Scientist: The target is a TetR-family transcriptional regulator from Alphaproteobacteria, and the binder is a 91-residue minibinder.

Target sequence: MRITKEQKQENYDRIVATASELFRERGFDGVGVAELMERAGLTHGGFYNHFRSKEELIAESTENGLNETLQRYAGHDVLDVMELYLARDHRDGRGQGCTAAALSCDAARQPETTKAVFAAGIDKLVRALEGGIAQRHASGAGGRAQAIAILAQAVGAIVLSRACPDDSPLADELLDACRADCRDAIENPMRQR

Starting binder: SPEDEKMIEILKKILKAAKKILKDLEESGEPAKNEGERRIFRRIMKILSRIQERFRSIMYKNPGLNPEVAKLMKAVIKTMTEIKMLLFLLM

The two are predicted to dock like this:
């Protein structure tokens, strides 16, 4: 008996969500198709019902992960977002965290089609941050360059913090220093650094 | 040791309370209705973060800490992380 259209869509969604989390946790190279399908509760052969290759899954799960990050923070005050983002909870919870922070370095070694997906997702994050900063100020102060600088600093702080040993004071110092600086930039968009 | 056993019992009570709070938020949590409620959520998240920081500091400064104590501290930290994410989503 063939599976229904609804069942096939449900299986696809489960594979993509599982892949997004595992890729964030282990990198693209750290996850095999067989283990992925077992974790999703599906047969190994079922993978090829949905994807031609691991490369196709990487692109689709990456798009899903970047959209998930955007949706998680949508509608929230940017200062509240920075408190949550630049924190130990995020640093220590890689699989549940931001796809940009977990996978940008991995994406740099991917084909141009996957890099295009990443760039589109990063652009959306930049625009969302720019809009959130503008909403905090009567003049609509702030701009794209500022949003890019804040995003890059926040992502960089998480990446560098995760490269430290888990019990390292430096892991905390990176998060604390960058959170303070990002908050200052958001609160004072006209101020020279 | 008697000190470790007392600490284990205290941590078990804290973990149980934290898990009850998490369950209640998952089942019955309502979005903040106004800025006053959002401010209360931020205060709670800040308190939880300070508790987590203290537990991490204890574990860092005491590499020979009783393994069961360390395990319970990690479980409390993890549960508090989940609580903070739900509070954020409800803000």
């Amino acid at each position: 008996m063939r599976i229904t259209k609804e069942q096939k869509q449900e299986n696809y969604d489960r594979i993509v969500a599982t892949a997004s989390e595992l890729f964030r946790e282990r990198g693209f190279d750290g996850v095999g198709v067989a283990e992925l399908m077992e974790r999703a509760g599906l047969t190994h052969g079922g993978f090829y019902n949905h994807f031609r290759s691991k490369e196709e899954l990487i692109a689709e799960s990456t798009e899903n992960g970047l959209n998930e990050t955007l949706q998680r923070y949508a509608g929230h005050d940017v200062l509240d977002v920075m408190e949550l983002y630049l924190a130990r909870d995020h640093r220590d919870g890689r699989g549940q965290g931001c796809t940009a922070a977990a996978l940008s370095c991995d994406a740099a070694r991917q084909p141009e089609t996957t890099k295009a997906v990443f760039a589109a997702g990063i652009d959306k994050l930049v625009r969302a941050l720019e809009g959130g900063i503008a909403q905090r100020h009567a003049s609509g102060a702030g701009g794209r360059a500022q949003a890019i600088a804040i995003l890059a600093q926040a992502v960089g702080a998480i990446v560098l913090s995760r490269a430290c040993p888990d019990d390292s004071p430096l892991a905390d110092e990176l998060l604390d220093a960058c959170r303070a600086d990002c908050r200052d930039a958001i609160e004072n968009p006209m101020r020279q650094r | 040791s008697p000190e470790d056993e007392k600490m284990i019992e205290i941590l078990k009570k804290i973990l149980k309370a934290a898990k009850k709070i998490l369950k209640d938020l998952e089942e019955s949590g309502e979005p903040a209705k106004n800025e006053g409620e959002r401010r209360i959520f931020r205060r709670i998240m800040k308190i939880l973060s300070r508790i987590q920081e203290r537990f991490r500091s204890i574990m860092y400064k005491n590499p020979g800490l009783n393994p069961e104590v360390a395990k319970l501290m990690k479980a409390v930290i993890k549960t508090m992380t989940e609580i903070k994410m739900l509070l954020f989503l409800l803000m």

What is the site like?

Colleague: The target's helices supply Arg72, Tyr73, Asp80, Val81, Leu84, Arg88, Asp89 and Asp92, and its loops add His76, Asp77, Asp166 and Asp167. All structures and outcomes here are computed predictions, not measurements.

Scientist: Q52M replaces the binder's Gln52, in helix 2, which hydrogen-bonds to target Asp89. Does this variant show enhanced affinity over the start?

Colleague: No, predicted affinity is diminished. Methionine only grazes Asp89 and has no side-chain donor for the carboxylate, so the lost hydrogen bond probably explains it.

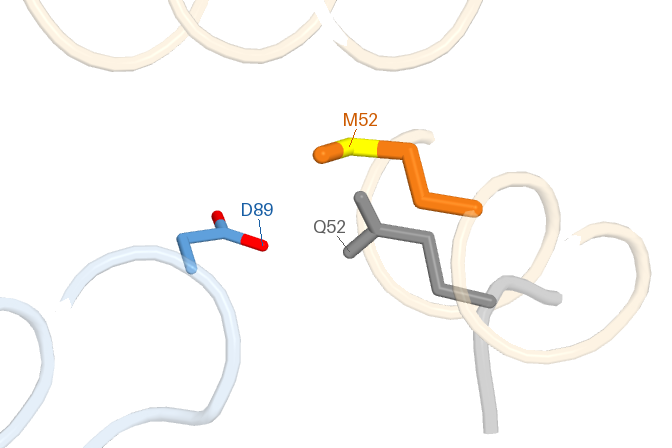
Q52M beside target Asp89, with the old side chain gray, the new one orange and target residues blue. Throughout, dashed lines are the polar contacts of just the one model drawn; the text follows the consensus of the predictions, so the two can differ.

Scientist: Binder Lys84, in helix 3, forms a salt bridge with target Asp89. True or false: K84E makes a weaker binder.

Colleague: True, it is predicted to be far weaker, with no reliable bound arrangement. Reversing the charge likely turns attraction to Asp89 into repulsion.

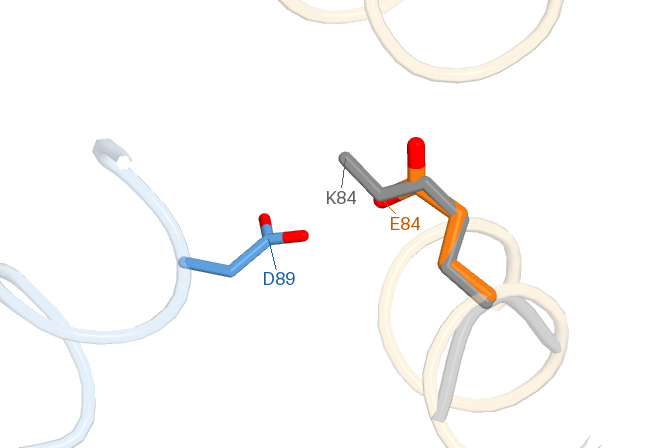
K84E overlaid on the earlier design's pose, with target Asp89.

Scientist: Binder Arg56, in helix 2, rests against target Arg88 despite their like charges and forms a salt bridge with target Asp89. I wonder whether R56D makes the binder weaker.

Colleague: Yes, much weaker in the prediction, and its placement becomes uncertain. Aspartate is probably too short to lie along Arg88, and it brings negative charge toward an acidic patch.

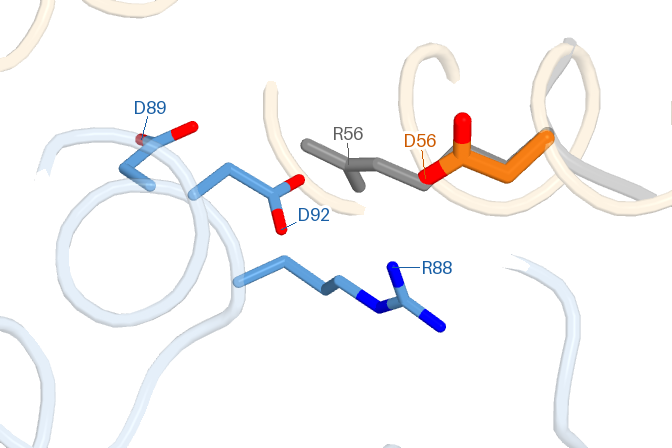
R56D overlaid on the earlier pose, with target Arg88, Asp89 and Asp92.

Scientist: Met91, in the binder's terminal loop, lies against target Asp80. Would M91H be expected to raise or lower binding?

Colleague: Lower it sharply, most likely. No dependable complex emerges. A rigid ring may fit poorly where flexible methionine sits, though that contact hardly explains so large a loss.

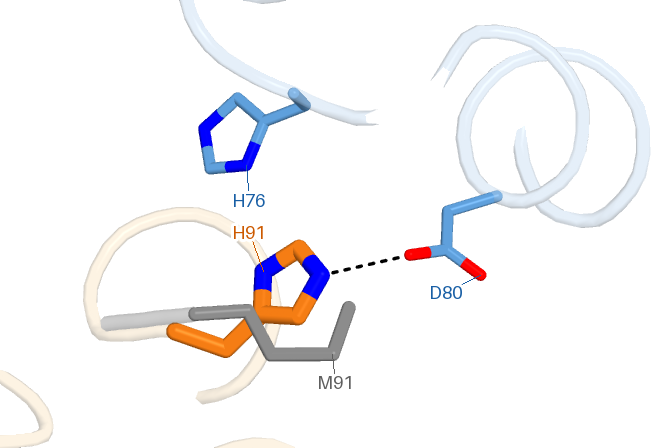
M91H with target His76 and Asp80.

Scientist: K84R puts arginine in place of the binder lysine paired with target Asp89. Does it weaken binding?

Colleague: Yes, predicted binding falls, though less than with glutamate, and the docking is uncertain. Positive charge alone seems insufficient, and lysine's compact tip may fit better.

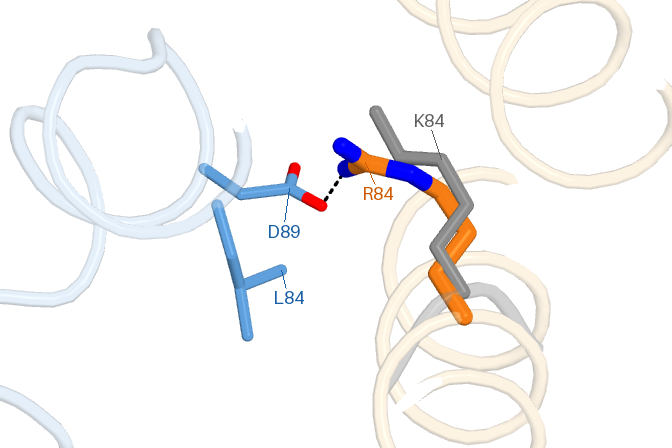
K84R with target Leu84 and Asp89.

Scientist: Binder Glu9, in helix 1, has no lasting contact with the target. Does the E9K variant show enhanced affinity?

Colleague: Yes, modelled affinity is enhanced, making this the best design so far. Lys9 has no lasting contact either, so contacts don't explain the gain. A more positive binder might suit this acidic site.

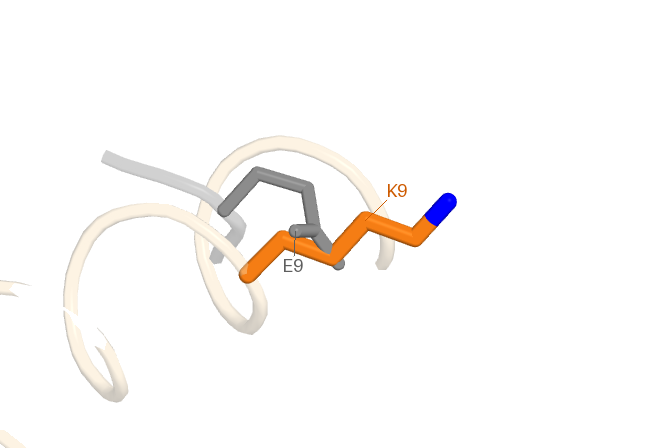
E9K, with no target residue near enough to draw.

Scientist: With E9K carried forward, take binder Arg42 in helix 2, which leans on target Asp80 and forms a salt bridge with it. True or false: R42K weakens binding.

Colleague: True, as predicted, so arginine stays. Lysine keeps the bridge, and binder Leu89 now touches target Arg72. However, position 42 no longer leans on Asp80, and binder Phe88 loses a backbone hydrogen bond to target His76. Those losses may outweigh the gain.

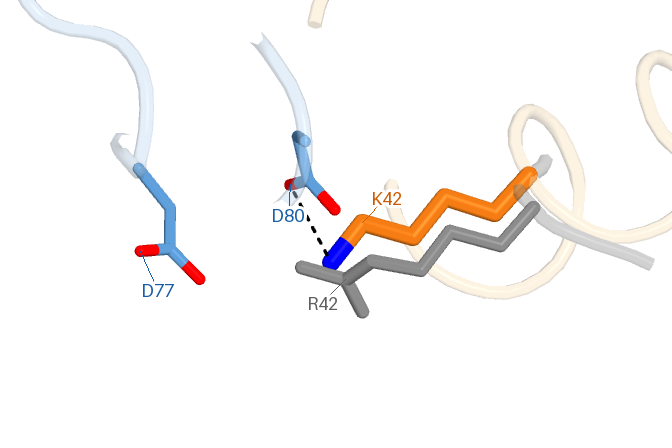
R42K with target Asp77 and Asp80.

Scientist: Binder Phe88, in helix 3, nestles among target Tyr73, His76, Asp80, Val81 and Leu84, besides making that backbone bond. Can you tell me whether F88K makes a weaker binder?

Colleague: Yes, a far weaker one is predicted, with no trustworthy placement. Lysine probably can't fill this largely nonpolar pocket as a ring does, and burying its charge is costly.

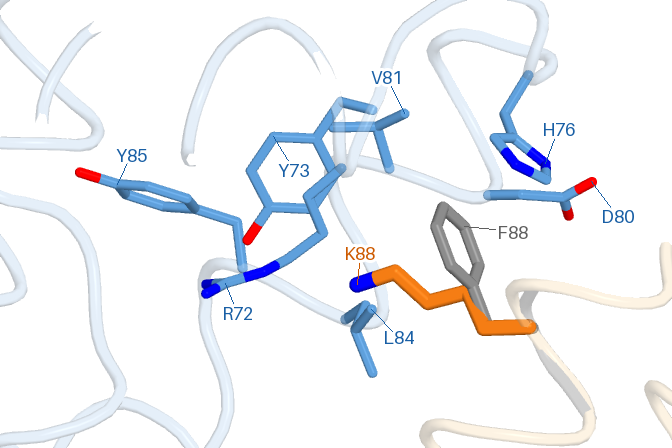
F88K overlaid on the earlier pose, with target residues including Tyr73, His76, Val81 and Leu84.

Scientist: Binder Gly36, in helix 2, makes no regular target contact. Relative to the best design so far, would G36A raise or lower binding?

Colleague: Neither; expected binding is about the same, and glycine stays. Alanine doesn't engage the target either, and its usual preference for helices brings no evident benefit.

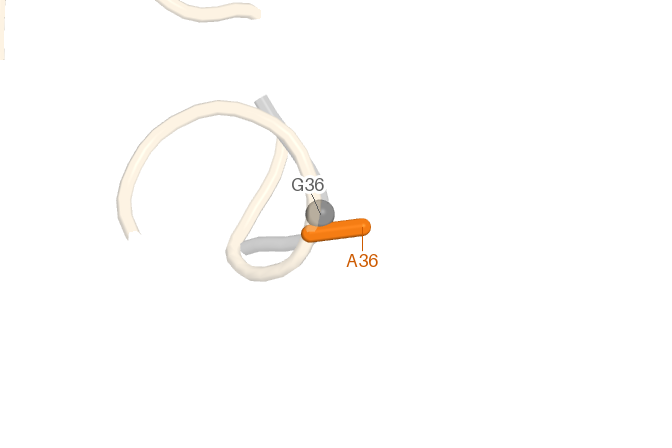
G36A, with no target residue near enough to draw.

Scientist: In the E9K design, binder Arg56 lies against target Arg88 and bridges to both Asp89 and Asp92. Does R56D weaken binding here?

Colleague: Yes, predicted binding drops steeply again, leaving no clear bound position. The likely cause is the same: lost packing, and an acid facing acids.

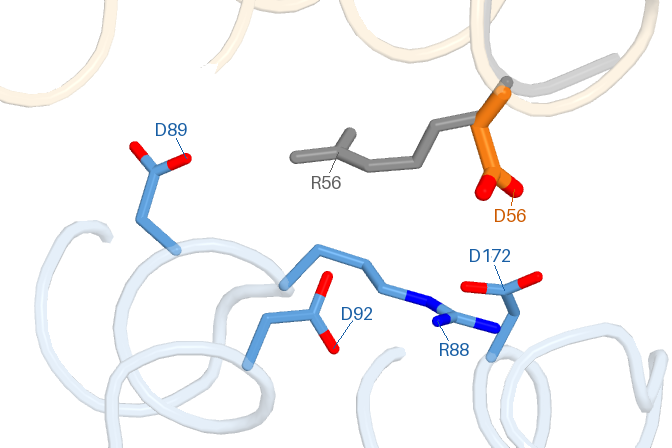
R56D overlaid on the earlier pose, with target Arg88, Asp89, Asp92 and Asp172.

Scientist: Binder Met59, in helix 2, has no persistent partner on the target. Does M59R enhance affinity over the best design so far?

Colleague: Yes, computed affinity is enhanced, so E9K/M59R goes forward. Arg59 finds no persistent partner either. Added positive charge could be helping at a distance, but the contacts offer no explanation.

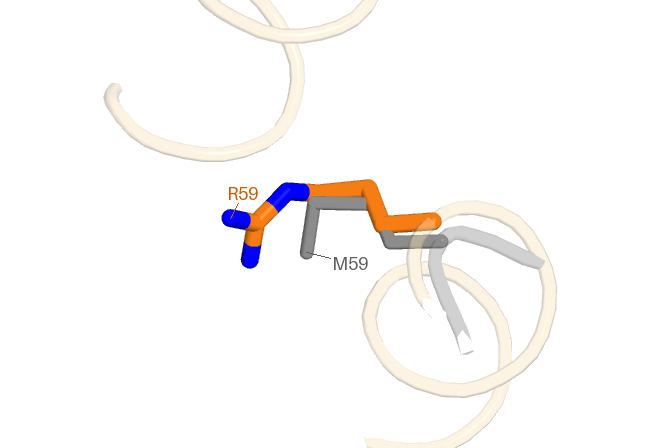
M59R, with no target residue near enough to draw.

Scientist: Binder Tyr60, in helix 2, now hydrogen-bonds to target Arg88 and the backbone of Asp166, and rests on Asp166 and Asp167. True or false: Y60R makes a weaker binder.

Colleague: False; predicted binding barely shifts, and tyrosine is retained. Arginine keeps only the contact with Asp167. Attraction to that acidic loop may offset the missing hydrogen bonds.

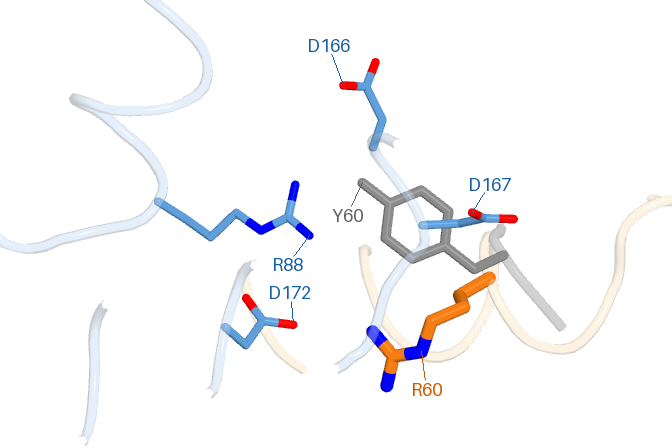
Y60R with target Arg88, Asp166, Asp167 and Asp172.

Scientist: In E9K/M59R, binder Arg56 still lies against target Arg88 but shows no salt bridges. I wonder whether R56V weakens the binder.

Colleague: Yes, greatly, according to the prediction, and the complex is poorly defined. Valine adds no negative charge, which suggests that losing arginine's reach or positive charge is damaging in itself.

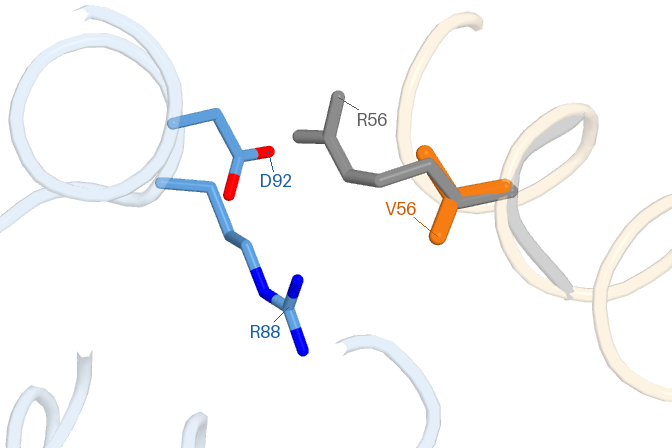
R56V overlaid on the earlier pose, with target Arg88 and Asp92.

Scientist: Would R56K, at that same contact with target Arg88, be expected to raise or lower binding?

Colleague: Lower it, most likely, though less than valine does. Lysine makes a salt bridge with target Asp92 but leaves Arg88. Taken with aspartate and valine, this suggests that length and positive charge help, while arginine's flat guanidinium group adds packing against Arg88.

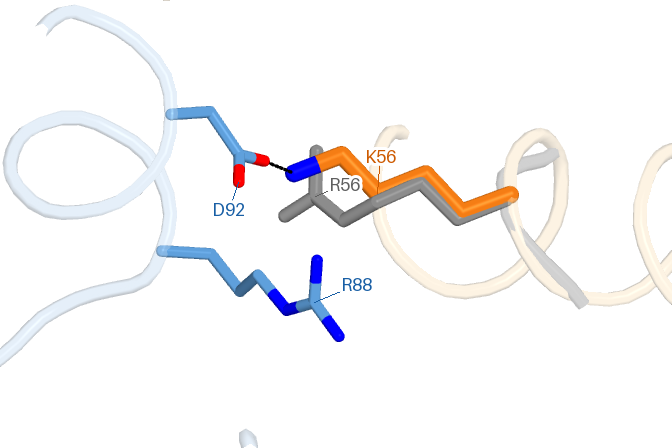
R56K with target Arg88 and Asp92.

Scientist: Binder Thr81, in helix 3, touches target Asp89 and hydrogen-bonds to it. Does T81A weaken binding?

Colleague: No, it strengthens predicted binding, and E9K/M59R/T81A becomes the best design so far. Alanine still touches Asp89 without the hydrogen bond. Perhaps the smaller side chain lets Asp89 settle better against binder Gln52 and Lys84.

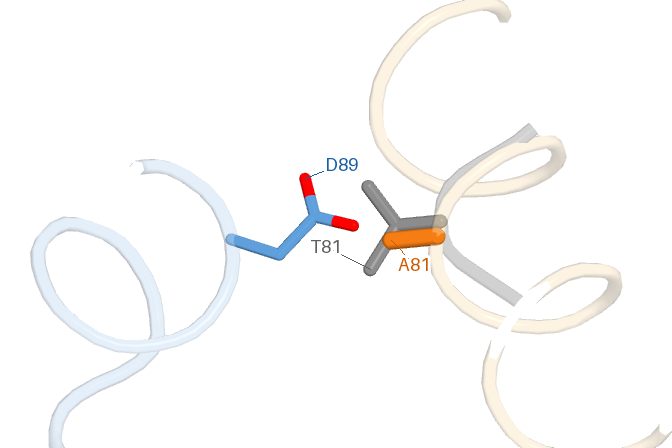
T81A with target Asp89.

Scientist: Binder Phe88 still sits among target Tyr73, His76, Asp80, Val81 and Leu84, its backbone bonded to His76. Does the F88T variant show enhanced affinity?

Colleague: No, predicted affinity is greatly diminished, with no convincing bound arrangement. Threonine is small and uncharged, so losing the large nonpolar ring appears enough to do the damage.

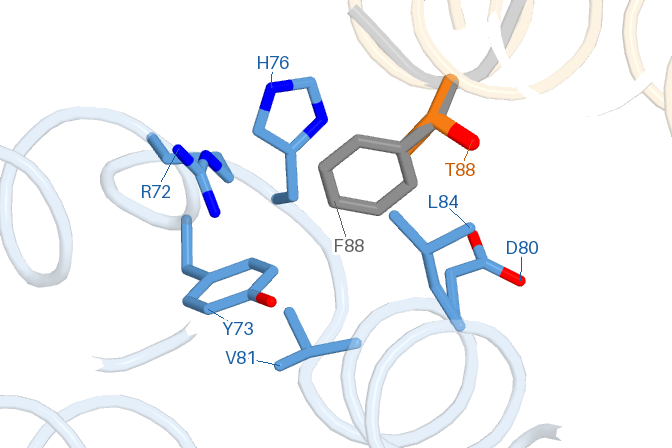
F88T overlaid on the earlier pose, with target Arg72, Tyr73, His76, Asp80, Val81 and Leu84.

Scientist: True or false: F88K, replacing the ring in that same pocket, makes E9K/M59R/T81A a weaker binder.

Colleague: True, far weaker as modelled, and again it can't be placed reliably. The gains elsewhere apparently don't compensate for a poorly filled pocket.

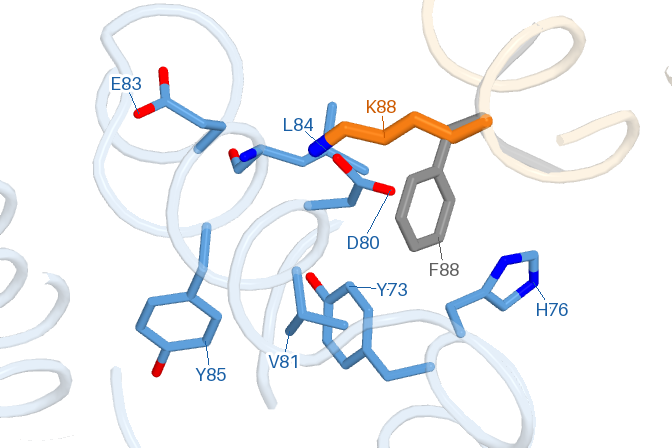
F88K overlaid on the earlier pose, with target residues including Tyr73, His76, Asp80, Val81 and Leu84.

Scientist: Which design is best overall?

Colleague: E9K/M59R/T81A, which is predicted to bind far better than the start and has a confidently modelled interface.

Its sequence: SPEDEKMIKILKKILKAAKKILKDLEESGEPAKNEGERRIFRRIMKILSRIQERFRSIRYKNPGLNPEVAKLMKAVIKTMAEIKMLLFLLM

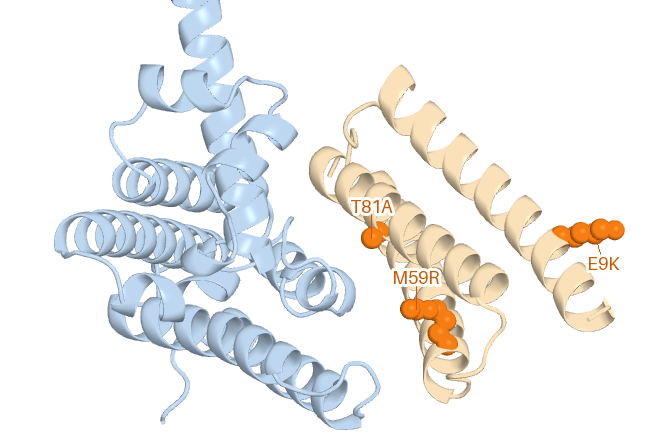
The whole final complex, with the target pale blue, the binder pale orange and the side chains changed by E9K/M59R/T81A as orange spheres.

Scientist: What does this target want from a binder?

Colleague: The predictions favor an aromatic anchor, with polar and positive partners for the target's aspartates. Binder Phe88 fills the pocket around target Tyr73, His76, Val81 and Leu84. Nearby, binder Met85 touches target Arg72 and Leu84, though no variant tests it.

Around target Asp89, they favor the binder's Gln52 for a hydrogen bond, Lys84 for a salt bridge and a small alanine at 81. Binder Arg56 lies against target Arg88 and, in the final design, bridges to Asp89 and Asp92. Target Asp80 is best served by binder Arg42 and Met91. Binder position 60 accepts tyrosine or arginine, and positive residues are favored at 9 and 59 despite lacking steady contacts.

The predictions argue against acids at binder positions 56 and 84, a short side chain at 56, a small or charged one at 88, methionine at 52 and histidine at 91. They also caution against treating lysine and arginine as interchangeable, since that swap lowers predicted binding at 42, 56 and 84 alike.